Engineer: This site mixes greasy and aromatic side chains with charged and polar ones, across helices and a loop. How does a nanobody cover the former without stranding the latter?

The target is a toprim domain-containing protein from Spiroplasma: MFVCLFCHNDLRDQTKLCVVSNFFDIIKIEATKVFNGVYHVLNGEINVKNGITPDKLTFPALESRMNDKIIKEVIIAVGATFEGEVTAQYLKTFLQSFDIKISRLAQGIPIYWWFFRLLLMR

The starting nanobody, numbered sequentially rather than by an antibody scheme, is: QVQLVESGGGLVQAGGSLRLSCAASGYTDSIVITGWFRQAPGKEREGVAAMVSIDGSTLYADSVKGRFTISRDKGKNTVYLQMDSLKPEDTATYYCAALVRRGPNRFTVQWGQGTQVTVSS

The two are predicted to dock like this:
Amino acid sequence: MFVCLFCHNDLRDQTKLCVVSNFFDIIKIEATKVFNGVYHVLNGEINVKNGITPDKLTFPALESRMNDKIIKEVIIAVGATFEGEVTAQYLKTFLQSFDIKISRLAQGIPIYWWFFRLLLMR
Amino acid sequence: QVQLVESGGGLVQAGGSLRLSCAASGYTDSIVITGWFRQAPGKEREGVAAMVSIDGSTLYADSVKGRFTISRDKGKNTVYLQMDSLKPEDTATYYCAALVRRGPNRFTVQWGQGTQVTVSS
């Protein structure tokens, strides 16, 4: 399974990265047909009660990808559960040192409204 | 090594308040996130609130938003959970936990022993 779906697709905007918890979240976002960037799959979420720490997720691969300085915007689209919120906060801290725009999909907002809000923020 | 000790649990009537403390000791600079979890009898342990150490960002489970506040004491390595407007369904053993960095790509989770909170109707 690729942690970096569409990374070698020239038709995709390589500067916009959507970070998701699992592969099936990509299917949901692709169904909106409004996102033309690339994805990074964490393969889970930080889960303190079950001992799922960041080193068991794909953060090293994400760091390598960010060091290439191609990505200019990261959209955090992990789940809206407590574990998803923990993961999102860690990810925000993780990405803090890069010169990029960071945005986040809020719970309860349809994906279309999320993309619409990003357009308005330009 | 990081050690966590909870305190502040007890019995309180519905609508009341309690403040839990989680005192951290040892190599506390290695703590990345401190969180509160709870477990009621016969139920799975669940996350309640968490705080990111570096910037103080907070997050809450939906069931406690607006009623519970996580905070910390400057310079004392203590994280608090202020619990207001308590309900009988908040009855549980409350645990403090920390995500601890052990190296560049090495983390562990440390747990406290837990403190009982009982909310009577």

Analyst: Every structure and effect here is a model's prediction, untested by experiment. Each variant is compared with the parent sequence, the best design up to that point.

Engineer: What about L59S with T108F?

Analyst: Binder L59, in CDR2, rests on the target's helical F82, E85 and V86, while T108 in CDR3 grazes target T53. The variant scores level with the parent sequence and is not kept. It docks differently, with S59 against target N22 and F23, hydrogen bonding to the F23 backbone, and F108 brushing target K33. The tie therefore says little about serine at the original site.

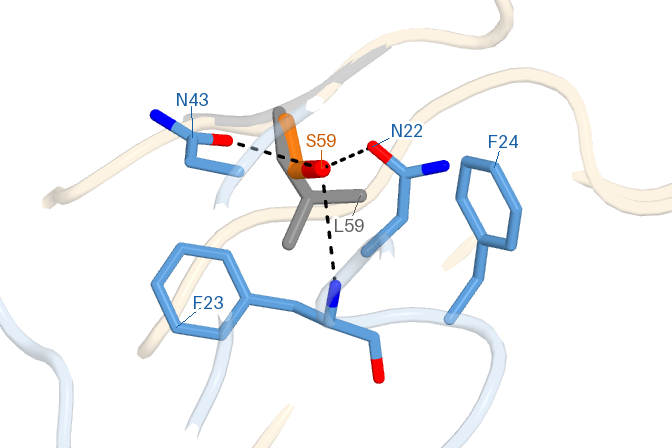
L59S near target N22 and F23, with the old binder overlaid on the new pose; the old side chain is gray, the new orange and the target blue. Dashes in these pictures mark polar contacts in a single prediction; a bond that most other predictions lack is treated as absent in the text.

Engineer: And L59F, L99V and R106L?

Analyst: Besides L59, these replace CDR3's L99, which lies against target T53 and P54, and R106, which skims target D55. Together they are expected to hurt badly. No reliable pose emerges, so the cause is unclear.

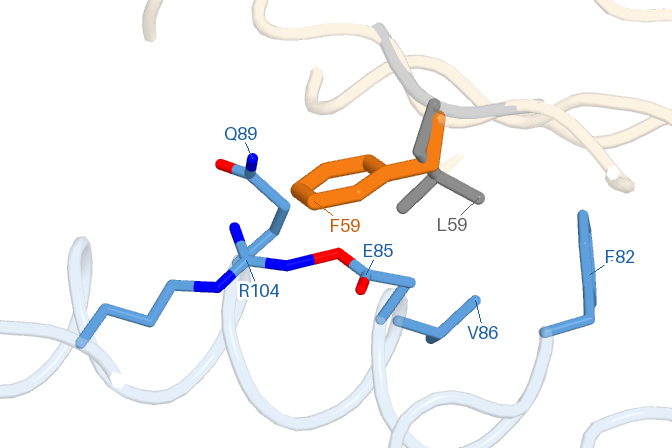
L59F overlaid on the parent pose, near target F82, E85 and V86.

Engineer: Take I54F, R106S and F107I.

Analyst: CDR2's I54 brushes target T93, and R106 brushes target D55. CDR3's F107 covers target T53, P54 and D55, with a backbone hydrogen bond to the last. This scores far below the parent sequence, with no dependable placement. Losing the ring may matter, but the mutations cannot be separated.

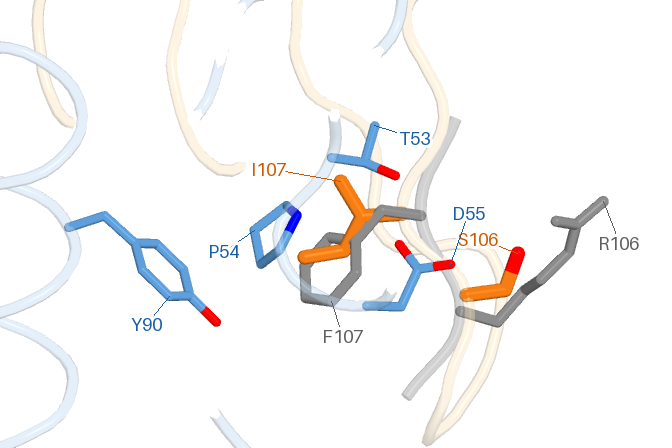
F107I and R106S overlaid on the parent pose, near target T53, P54 and D55.

Engineer: What do V52F, R102T and N105R do?

Analyst: V52 in CDR2 touches target Q89. In CDR3, R102 has no lasting contact and N105 meets target D55. The combination is expected to help and becomes the parent sequence. F52 spans target V86, Q89 and Y90, R105 reaches target P60, and T102 stays clear. Binder S57 also gains a hydrogen bond to Q89, and framework F37 meets target K49. The ring plausibly covers helix surface that valine cannot, though no mutation is isolated.

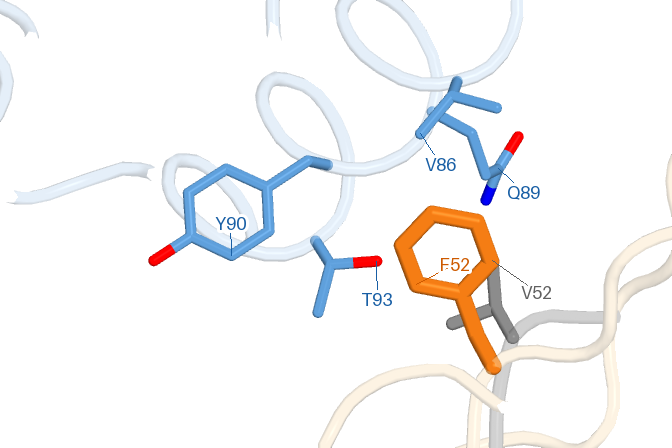
V52F beside target V86, Q89 and Y90.

Engineer: How about D55G with F107W?

Analyst: The binder's own D55, in CDR2, lightly touches target Q89, T93 and Q96, and F107 covers target T53, P54 and D55. The pair scores below the parent sequence. Tryptophan reaches no new partners, glycine makes no steady contact, and binder R105 leaves target P60, among other shifts. The larger ring may displace its neighbors, or glycine may loosen CDR2.

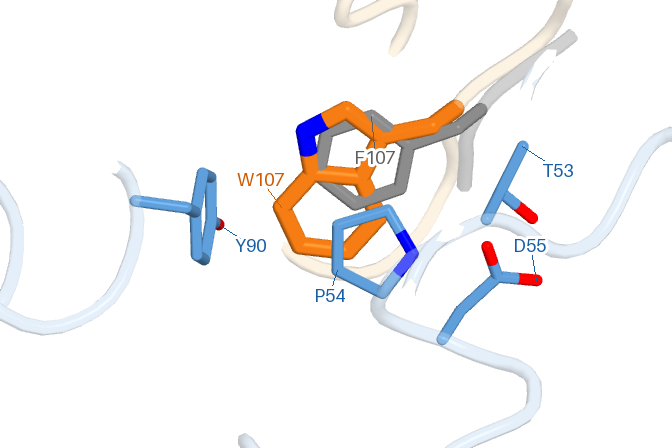
F107W beside target T53, P54 and D55.

Engineer: And L59Y alone?

Analyst: L59 now contacts target E85 and V86. Tyrosine is expected to hurt severely, and the complex no longer settles into a credible pose. Along with the earlier L59F variant, this suggests too little room for a ring.

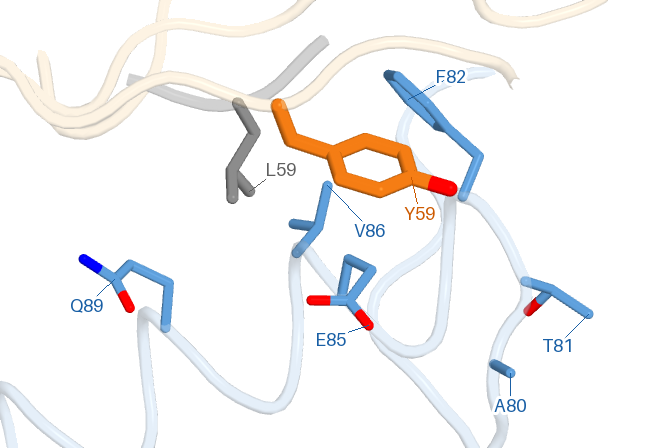
L59Y with target F82, E85, V86 and Q89.

Engineer: What happens with F107G and T108V?

Analyst: F107 lies across target T53, P54 and D55, and T108 just reaches T53. The variant scores far below the parent sequence and cannot be placed with confidence. Glycine probably strips away packing and makes CDR3 floppier, though T108V may contribute.

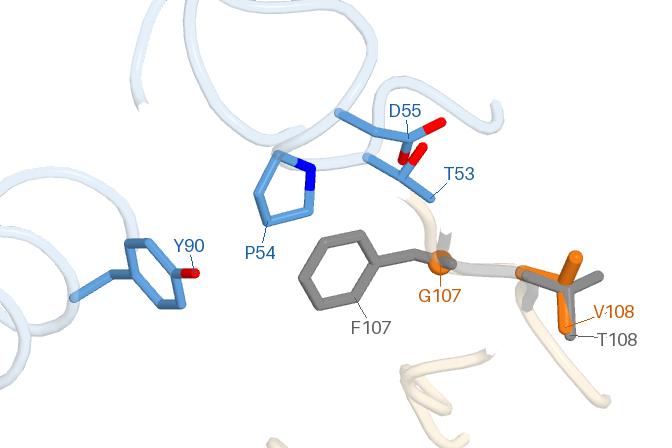
F107G and T108V overlaid on the parent pose, near target T53, P54 and D55.

Engineer: Consider L59V with V100L.

Analyst: L59 sits against target E85 and V86, while CDR3's V100 has no steady partner. This one scores above the parent sequence, and both mutations carry forward. V59 adds target F82, binder S57 nestles against target Q89, and L100 stays off the target. A compact hydrophobic group may fit the helix more closely, but L100 could act indirectly.

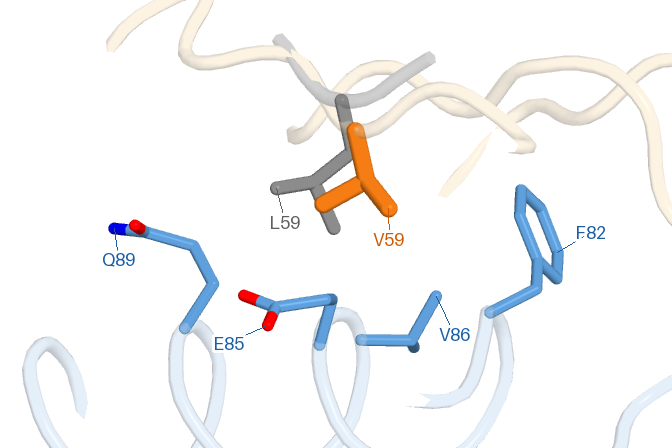
L59V beside target F82, E85 and V86.

Engineer: What about I33F?

Analyst: I33 in CDR1 only grazes target V86. Phenylalanine is expected to help and joins the parent sequence. It contacts target I46, V48 and V86, apparently filling a hydrophobic gap between loop and helix. As the sole mutation, it earns the credit.

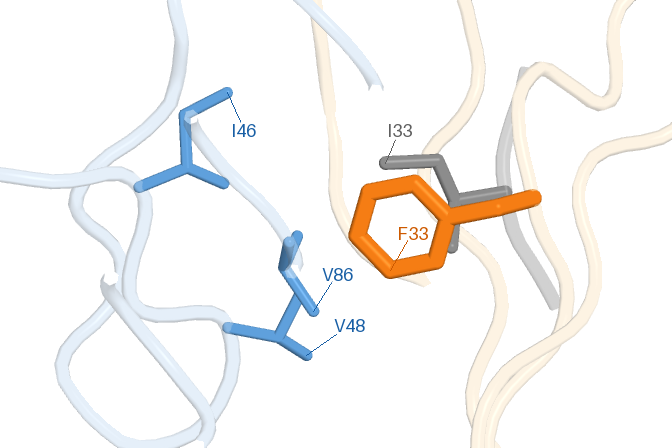
I33F among target I46, V48 and V86.

Engineer: And T34N, F52V and V59L?

Analyst: CDR1's T34 makes no steady contact. F52 covers target V86, Q89 and Y90, and V59 meets target F82, E85 and V86. The score falls far below that of the parent sequence. V52 retains only Q89, L59 adds Q89, and N34 has no partner. Binder F33 loses target I46, I54 loses target T93, and S57 loses its hydrogen bond. That fits a role for the ring at 52, without excluding the other mutations.

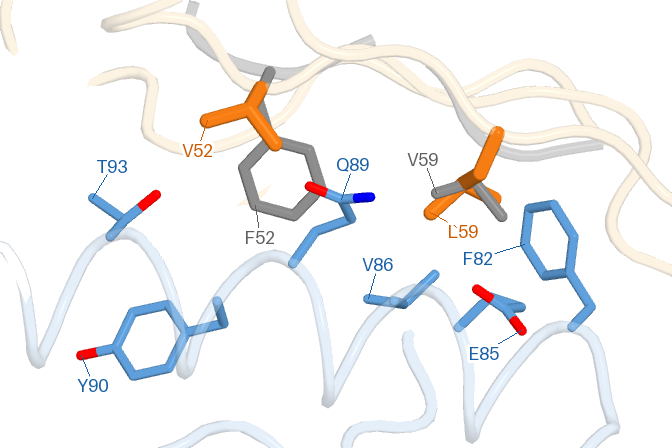
V59L and F52V along target F82, V86, Q89 and Y90.

Engineer: How does S57Y fare?

Analyst: S57 in CDR2 touches target Q89 and hydrogen bonds to it. Tyrosine is expected to make little difference, so serine stays. Y57 still leans on Q89, and binder D55 takes over the hydrogen bond. Binder F107 gains target Y90 while I54 loses target T93. These exchanges may cancel.

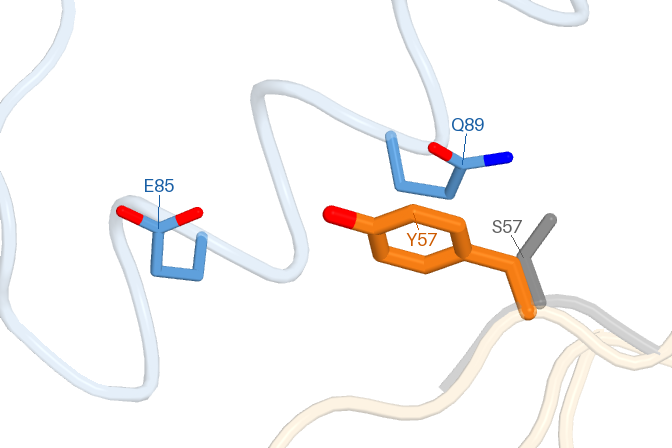
S57Y beside target E85 and Q89.

Engineer: What of V59A with L99I?

Analyst: V59 contacts target F82, E85 and V86, and L99 contacts target T53 and P54. A large drop puts the variant below the parent sequence. A59 keeps only E85. I99 keeps its partners and adds target V48, which binder V109 loses. Alanine is probably too small for the hydrophobic patch, although isoleucine may also disturb CDR3.

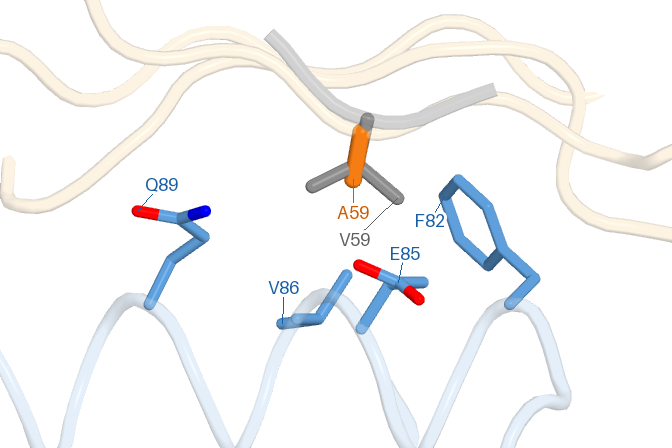
V59A beside target F82, E85 and V86.

Engineer: And R105P with F107I?

Analyst: R105 rests on target P60, and F107 on target T53, P54 and D55. The pair is expected to hurt. P105 leaves P60 and only skims target D55. I107 lies against T53 and P54 and forms backbone hydrogen bonds to target T53 and D55, while binder I54 loses target T93. Those bonds may not repay the lost ring, or proline may strain the loop.

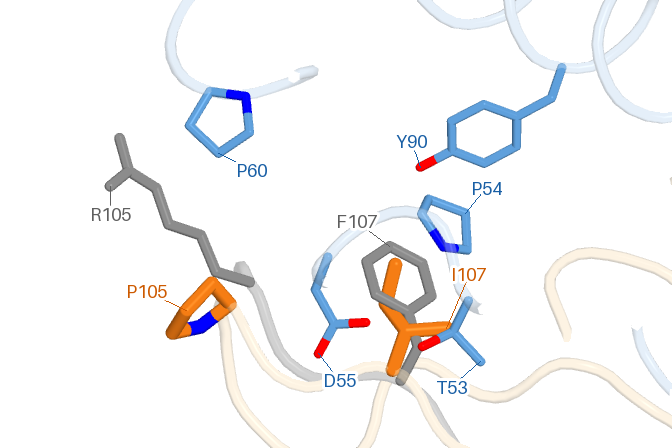
F107I and R105P near target T53, P54, D55 and P60.

Engineer: What does R105I do alone?

Analyst: It replaces the arginine lying against target P60. The variant scores about even with the parent sequence, which stays. I105 merely brushes target D55, so the P60 contact seems dispensable. That points to proline itself or F107I for the previous decline.

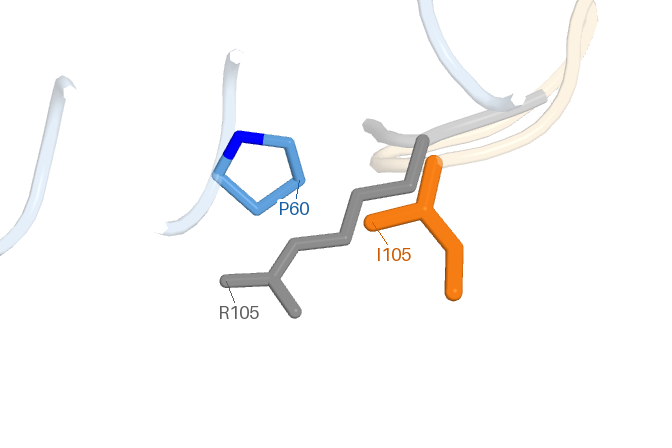
R105I near target P60.

Engineer: And A50W with D55Y?

Analyst: In CDR2, A50 lightly touches target F82 and V86, and binder D55 grazes target Q89. These are expected to hurt greatly. W50 contacts target V48, F82 and V86, and Y55 hydrogen bonds to target Q96. However, binder F33 loses target I46, F37 trades target F82 for K49, and I54 loses target T93. Tryptophan may wedge apart existing packing, though its effect is not isolated.

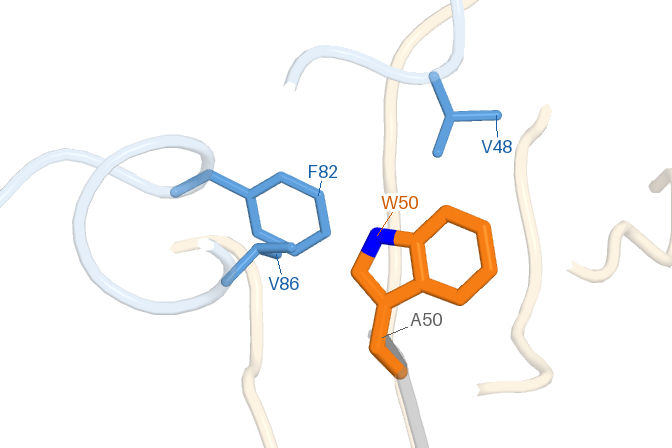
A50W among target V48, F82 and V86.

Engineer: Which design comes out best?

Analyst: The one carrying I33F, V52F, L59V, V100L, R102T and N105R, which scores far above the start and has a confidently predicted interface.

Its sequence is: QVQLVESGGGLVQAGGSLRLSCAASGYTDSIVFTGWFRQAPGKEREGVAAMFSIDGSTVYADSVKGRFTISRDKGKNTVYLQMDSLKPEDTATYYCAALLRTGPRRFTVQWGQGTQVTVSS

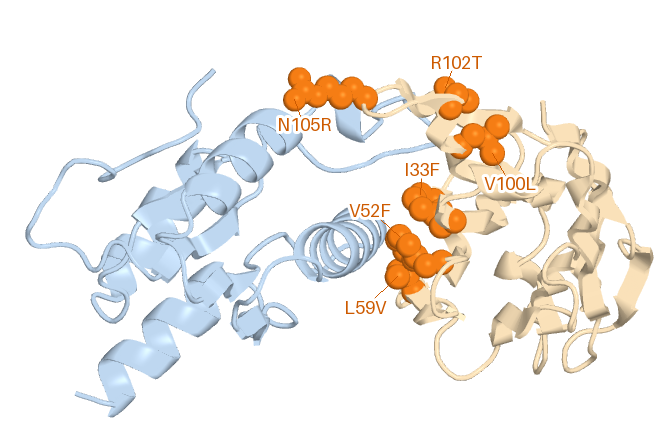
The final complex, with the target pale blue, the binder pale orange and side chains that differ from the start as orange spheres.

Engineer: So what does this target want?

Analyst: The predictions favor hydrophobic side chains sized to their spaces. Phenylalanine at binder 33, bridging target I46, V48 and V86, has the cleanest support. Combined mutations favor phenylalanine at 52 over target V86, Q89 and Y90, valine at 59 against F82, E85 and V86, and keeping L99 and F107 around target T53 and P54. Binder V32 on target Y90, and F37, V109 and W111 around target V48, complete the packing, with R45 hydrogen bonding to the K49 backbone, but these are never varied.

Binder positions 57 and 105 tolerate the single substitutions tried. The predictions argue against tyrosine at 59 and, less directly, against phenylalanine or alanine there, tryptophan at 50, and replacing F107. Added bulk looks useful where it fills a gap and costly where it displaces existing contacts.